# Editing a minibinder against a polyketide cyclase

The target was a polyketide cyclase from Nocardioides.

Target sequence: MVTFTVSVDFAQAPDAVFAYLGDPARRAAWQASLRTVELLTDGPTGVGTAWHDVTWPGVRPRMEITVFEPGVRWAERGTWHGLVVDLTLDFVANGAGTTVRATASTYAPGWRRPLGWGLGLLGPVAARDDLRRAARLLG

Starting binder: MRELFAQIAAAVEVKVRRSDDPAAKVEYVEAAMAAVKVMFPDDPEGQRDGRRHARRLLRILQAAGDPESRRLLATEESREILAE

This is the structural model for those sequences.
């Protein structure tokens, strides 16, 4: 299991930042590799809402919300070929703005373990770049 | 393993091409170069695939021509990979 934490500052208040980042329908706008999101569940967004992140090359992990606390905390679990990533976003007020702290844990059992190590090295860069893009788009 | 790697590599390439932050592109390529070293510990064919992937990413940085890439592109490792 590989765990990392990155932080990115947003100019908007926590509720506004959460409303943008906590909406699966908006993910393709700020996550560079995503072409679209394919919802798997109905109803209002919350714990148990699930979708596929559909990337341009066709990699399609299944994503599910595991924590949904508006303005405070978002968590999701992504699964792909037995690889699991748990991502938590904490929204911490910072003056008039927000610091978003992304904590992710990657688990890759068995023969997949070397792949998990590689993904763990890529994860901090991917998370930071995507969140910085979101901060630019929102600002 | 190699099939899953190819899918991840394609996703990484998309991130590098589509990133609008030159410093982030360099970070992606550095991370990818490190990642391929750990993904195929006892697999020479996988290691060759990894180096081919790294070469593609380095060529994207070269084509972009951003100043942020100069240090990475000047390294012996990068020059050796690009020469293959």
């Amino acid at each position: 299991m590989v765990t990392f934490t990155v932080s990115v500052d947003f100019a908007q208040a926590p509720d506004a930042v959460f409303a943008y980042l906590g909406d699966p329908a908006r993910r393709a706008a700020w996550q560079a590799s995503l072409r679209t999101v394919e919802l798997l569940t109905d109803g209002p967004t919350g714990v148990g809402t699930a979708w596929h992140d559909v990337t341009w090359p066709g990699v399609r992990p299944r994503m599910e919300i595991t924590v949904f606390e508006p303005g405070v905390r978002w968590a999701e679990r992504g699964t792909w070929h037995g690889l699991v990533v748990d991502l938590t976003l904490d929204f911490v007020a910072n003056g008039a703005g927000t610091t978003v702290r992304a904590t992710a844990s990657t688990y890759a059992p068995g023969w997949r373990r070397p792949l998990g190590w590689g993904l763990g090295l890529l994860g901090p860069v991917a998370a930071r770049d995507d969140l910085r893009r979101a901060a630019r788009l929102l600002g | 393993m190699r099939e899953l790697f190819a899918q991840i590599a394609a996703a990484v390439e998309v991130k590098v091409r589509r990133s609008d932050d030159p410093a982030a592109k360099v970070e992606y390529v550095e991370a990818a170069m490190a990642a391929v070293k750990v993904m195929f510990p006892d697999d020479p064919e996988g290691q060759r695939d990894g180096r081919r992937h790294a070469r593609r990413l380095l060529r994207i940085l070269q084509a972009a021509g951003d100043p942020e890439s100069r240090r990475l592109l000047a390294t012996e490792e990068s020059r050796e990979i690009l020469a293959e």

Every structure and binding effect described here was inferred by computation rather than observed in an experiment.

## D20->Y

The first mutant changed binder loop residue D20, which formed salt bridges with target R133 and R136. Once D20->Y was introduced, the predicted interaction remained much the same. The tyrosine lay against both arginines, so packing may have made up for the lost charge pairing. The template, meaning the best design so far, remained the starting binder.

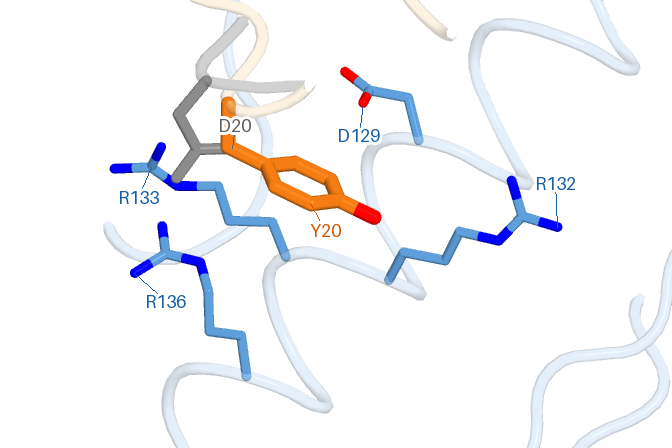
D20->Y, with the old side chain in gray, the new one in orange, and target D129, R132, R133 and R136 in blue. Throughout, dashed lines are the polar contacts of just the one model drawn; only those that persist from model to model count as bonds in the text.

## A24->T

In the binder's second helix, A24 rested against target D129. When A24->T was assessed, the computed verdict was beneficial, and this mutant became the template. Threonine still touched D129, and its extra bulk may have improved the fit. Binder D21 also lost its like-charge approach to D129, but that had happened with D20->Y without any benefit.

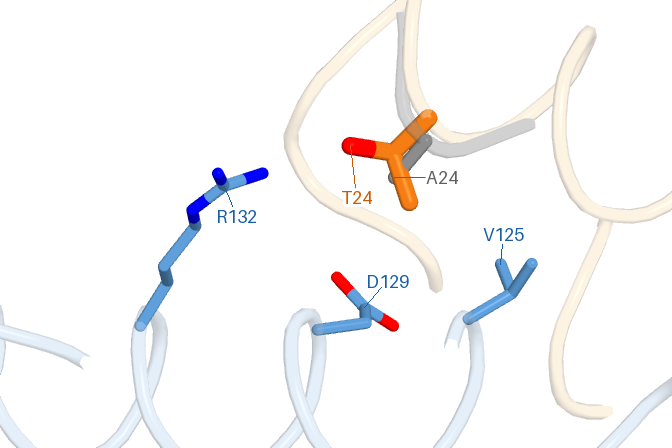
A24->T beside target V125, D129 and R132.

## R18->V

Binder R18, in the first helix, touched target A32 and hydrogen-bonded to its backbone. It also made a backbone hydrogen bond with target R133, whose positive charge lay near its own. For R18->V, predicted affinity stayed level with the template. Valine kept only the packing against target A32, so relief from repulsion perhaps offset the lost hydrogen bonds.

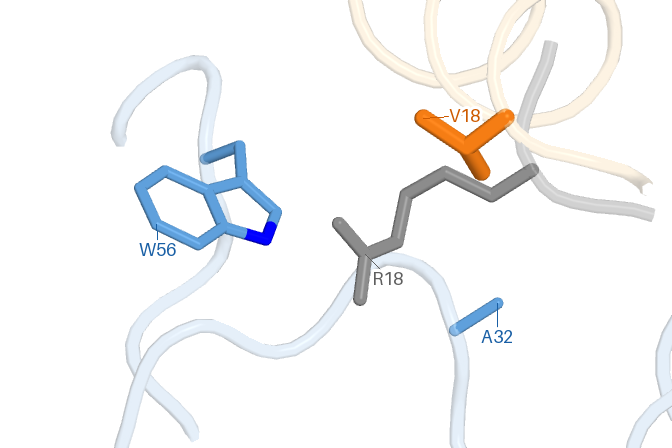
R18->V with target A32 and W56.

## A35->L

A35, in the binder's second helix, sat against target G118, L121 and L122. With A35->L in place, the modelled interaction was essentially unaltered. Leucine touched only G118, which suggested that the larger side chain found no additional hydrophobic surface to cover.

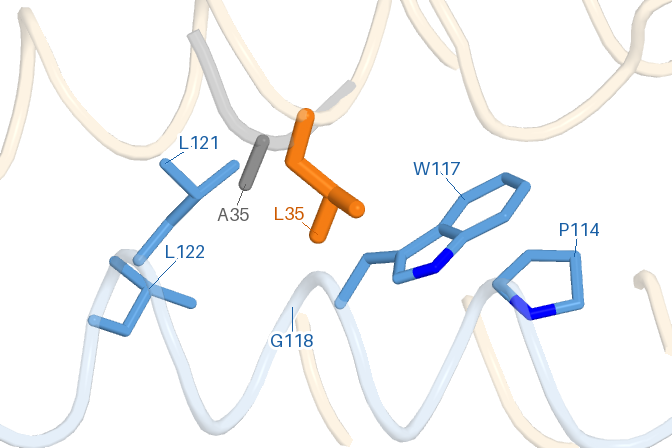
A35->L near target G118, L121 and L122.

## A31->I

One turn earlier, binder A31 touched target L122. The computed verdict on A31->I was inconsequential. Isoleucine reached target L121, L122 and V125, but binder A35 and V38 lost contacts farther along the helix. A gain in one place may have been paid for in another.

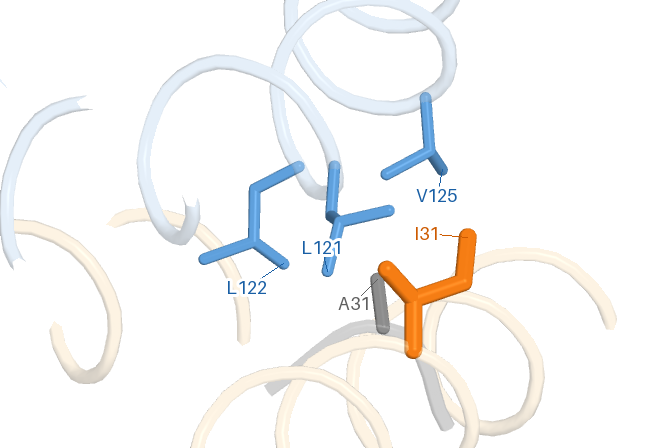
A31->I facing target L121, L122 and V125.

## S19->Y

Binder loop residue S19 only grazed target D129 in the template. For S19->Y, expected affinity held steady. The new ring settled against D129, while binder Y28 lost its packing and hydrogen bond there and met target L122. One tyrosine seemed to have taken over from the other.

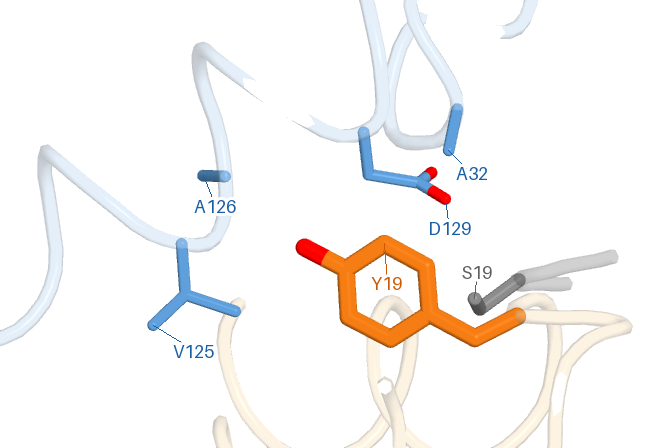
S19->Y among target A32, V125, A126 and D129.

## D20->E

Back in the binder's loop, D20 now had a salt bridge with target R136 alone. Once D20->E was made, predicted binding persisted at about the same strength. Glutamate kept that bridge, probably because the loop and the flexible arginine could accommodate a longer acid.

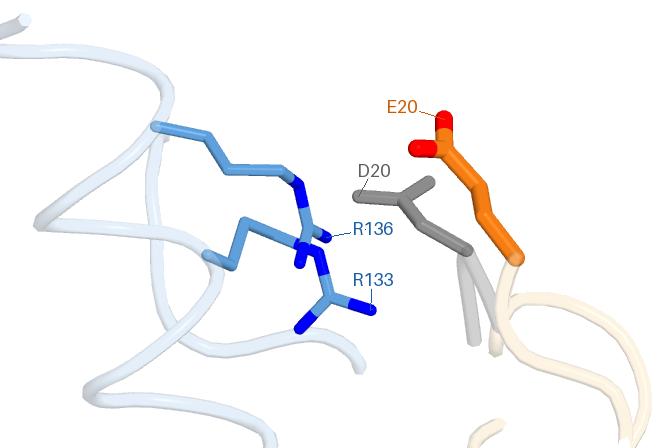
D20->E beside target R133 and R136.

## K15->Q

K15, in the binder's first helix, lay against target S33 and A126 and formed a salt bridge with D130. The prediction judged K15->Q inconsequential. Glutamine lost A126 but kept S33 and hydrogen-bonded to D130, so a neutral polar partner apparently served this acid about as well as a charged one.

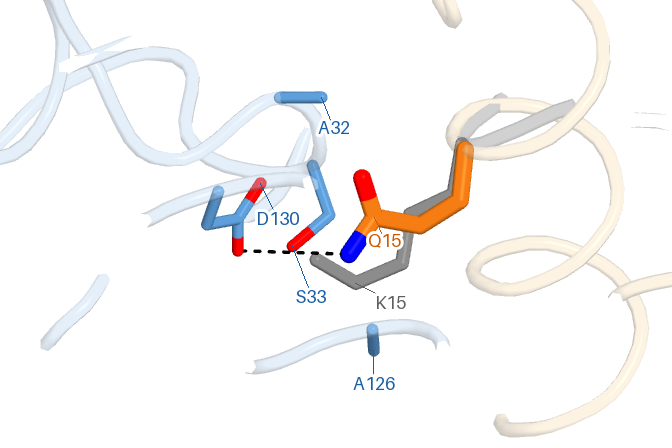
K15->Q with target S33, A126 and D130.

## V38->T

Binder V38, late in the second helix, leaned on target W117. For V38->T, computed affinity was on a par with the template. Threonine, similar in shape but more polar, made no lasting contact with the target. The valine's contact with W117 therefore seemed to contribute little.

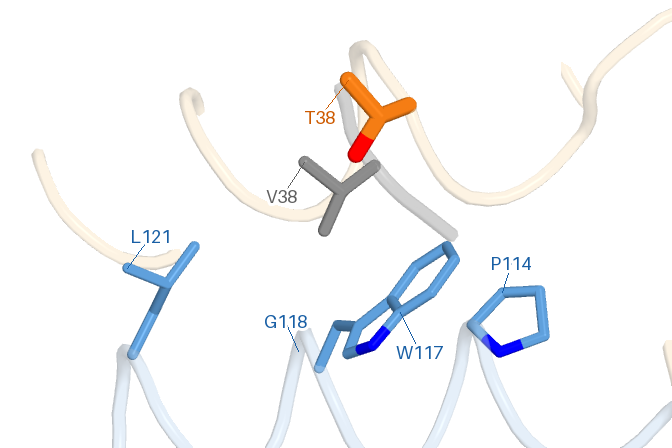
V38->T near target P114, W117, G118 and L121.

## I8->V

In the binder's first helix, I8 met a hydrophobic patch formed by target W80, L115 and L119. After I8->V was introduced, the modelled interaction was about as strong as before. Valine, one carbon smaller, gave up L115 but retained W80 and L119, which appeared to be enough.

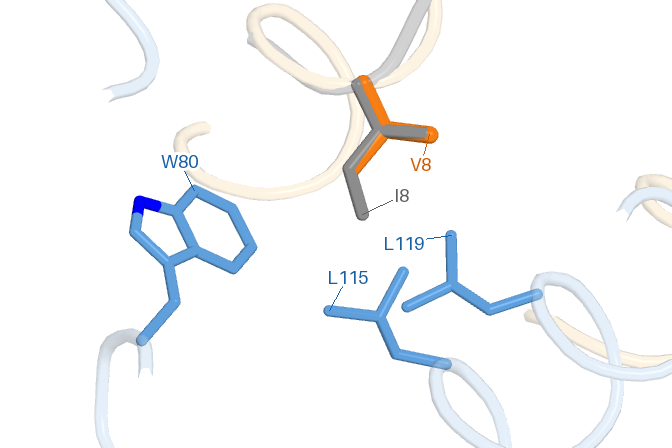
I8->V against target W80, L115 and L119.

## A11->I

Binder A11, also in the first helix, made only glancing contact with target S33 and P57. When A11->I was assessed, the computed verdict was strongly beneficial, and the edit joined A24->T in the template.

Isoleucine reached target V59, as binder Q7 now did too, although binder V14 lost touch with target S33. The likely explanation was that a branched hydrophobic side chain filled space that alanine had left empty, shielding nonpolar surface from water.

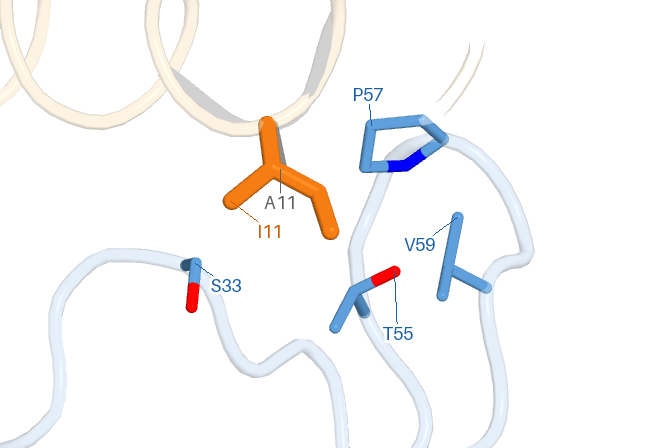
A11->I among target S33, T55, P57 and V59.

## V29->A

V29, in the binder's second helix, had no consistent contact with the target. For V29->A, predicted affinity stayed level with the new template. Alanine did not engage the target either. Some contacts shifted elsewhere, but this position seemed to matter little to the interface.

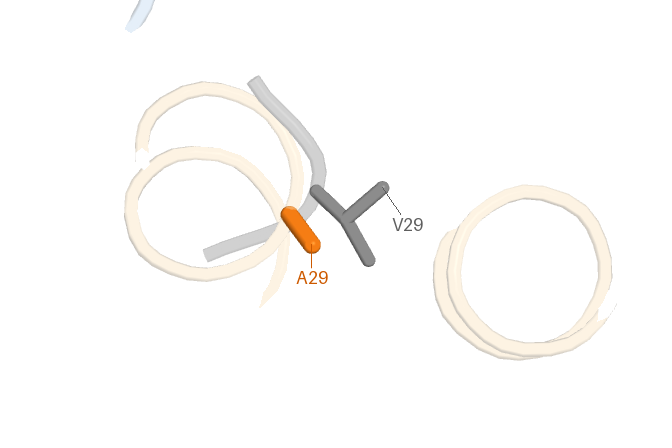
V29->A, with no target residue close enough to be drawn.

## F5->W

Binder F5, early in the first helix, just brushed target L115. Once F5->W was introduced, the predicted interaction showed little change. Tryptophan reached target L122, and binder I11 picked up target T55. These added contacts left the lack of a gain unexplained.

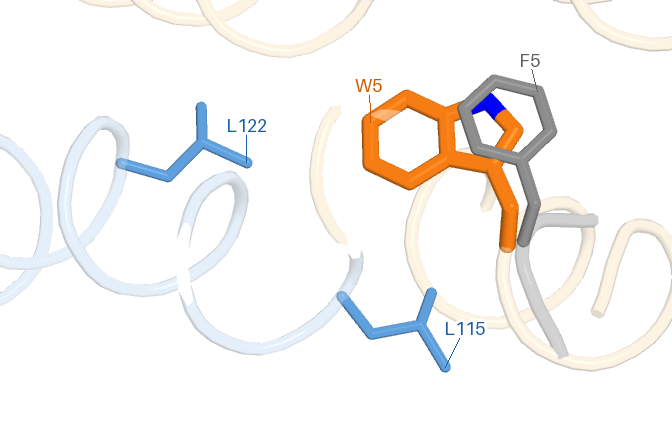
F5->W with target L115 and L122.

## I11->Q

In the template's first helix, I11 rested on target V59. The computed verdict on I11->Q was detrimental, so isoleucine stayed. Glutamine touched target S33 and T55 and hydrogen-bonded to S33, but neither it nor binder Q7 retained contact with V59. A new hydrogen bond apparently could not replace the hydrophobic packing, perhaps because an amide must shed water to enter an interface.

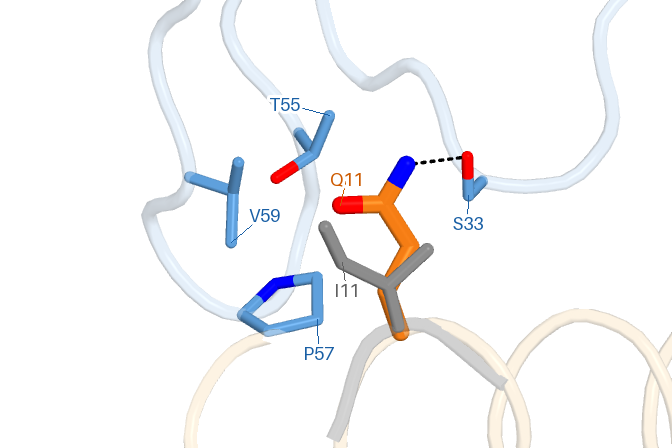
I11->Q among target S33, T55, P57 and V59.

## A35->T

On the second helix, binder A35 still lay against target G118, L121 and L122. For A35->T, expected affinity roughly matched the template. Threonine touched only G118, just as leucine had. Extra bulk here seemed to be tolerated but unrewarded, whether polar or hydrophobic.

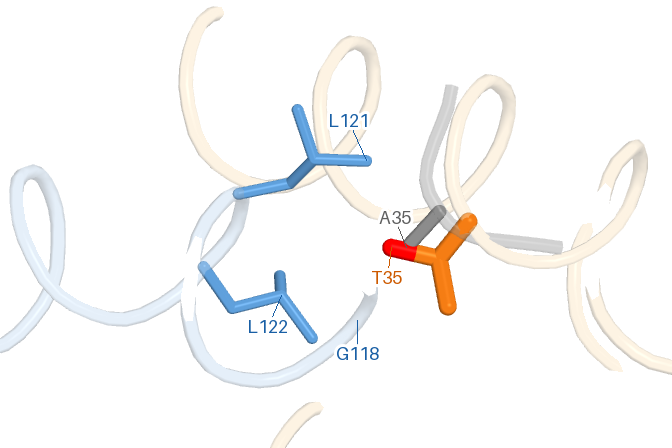
A35->T beside target G118, L121 and L122.

## Y28->F

Y28, in the binder's second helix, contacted target V125, A126 and D129 and hydrogen-bonded to D129. Once Y28->F removed the hydroxyl, modelled binding remained much as it was. Phenylalanine preserved the packing without the hydrogen bond, suggesting that the bond was dispensable.

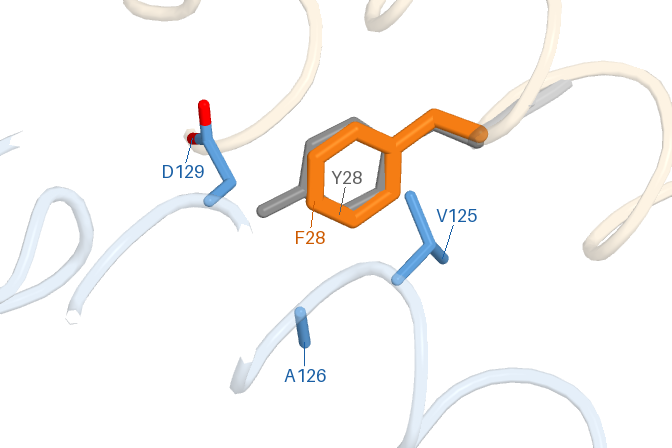
Y28->F against target V125, A126 and D129.

## V38->E

This mutant put a charge at binder V38, the second-helix neighbor of target W117. The predicted effect of V38->E was inconsequential. Glutamate only skimmed the tryptophan. As with threonine, loosening this contact seemed to cost little, possibly because it lay at the edge of the interface.

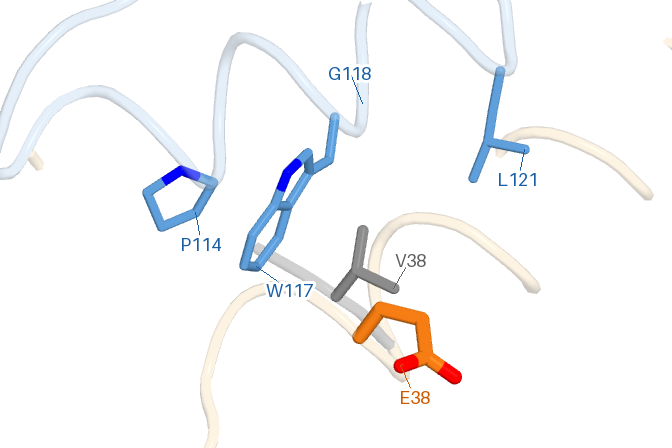
V38->E near target P114, W117, G118 and L121.

## A32->T

The binder's own A32, in its second helix, had only marginal contact with target L122. For A32->T, predicted affinity rose relative to the template, and the edit was kept.

Threonine likewise hardly reached L122. Elsewhere, binder V38 gained target L121, binder A35 lost target G118 and L121, and binder L4 lost target L115. The helices may have settled a little differently, but the contacts did not explain the improvement.

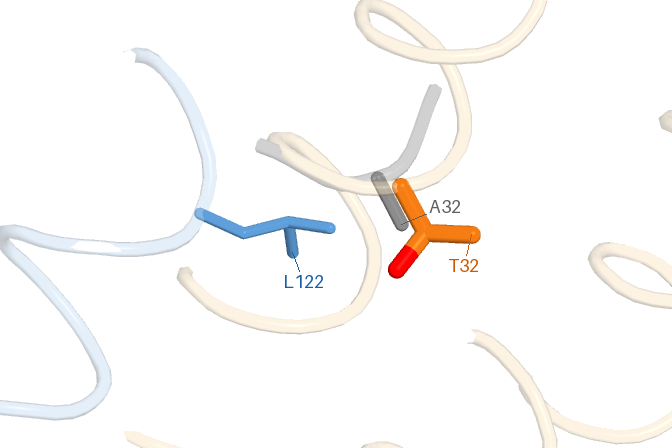
Binder edit A32->T beside target L122.

## A24->T, A11->I and A32->T together

The best design carried these three edits. It was predicted to bind far better than the starting binder, and its interface was modelled with confidence.

Final binder: MRELFAQIAAIVEVKVRRSDDPATKVEYVEATMAAVKVMFPDDPEGQRDGRRHARRLLRILQAAGDPESRRLLATEESREILAE

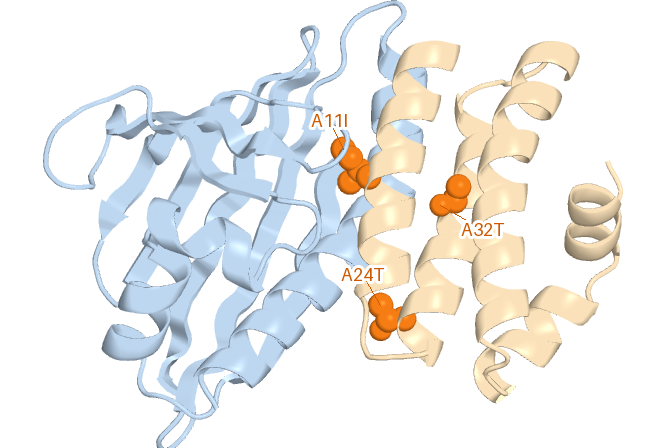
The whole final complex, with the target in pale blue, the binder in pale orange, and side chains that differ from the start as orange spheres.

So what did this target want from a binder? Above all, the predictions favored a substantial hydrophobic side chain at binder position 11, against target P57 and V59, where isoleucine beat both alanine and glutamine. They also favored threonine over alanine at position 24, beside target D129, and at position 32, for less clear reasons.

The modelled interface also rested on nonpolar packing, with binder L4 and I8 on target W80, binder V14 on target W56 and P57, and binder V12 and A31 on target L122. Either isoleucine or valine served at position 8, and either tyrosine or phenylalanine at 28, over target V125, A126 and D129. At the charged end, the predictions accepted lysine or glutamine at binder position 15 opposite target D130, and an acid or tyrosine at 20 opposite target R136. Binder E27 paired with target R128, though that was never tested by an edit.

The main thing to avoid, according to the predictions, was a tiny or polar residue at binder position 11, even one offering a hydrogen bond. They also gave no reason to add bulk at positions 5, 19, 31 or 35.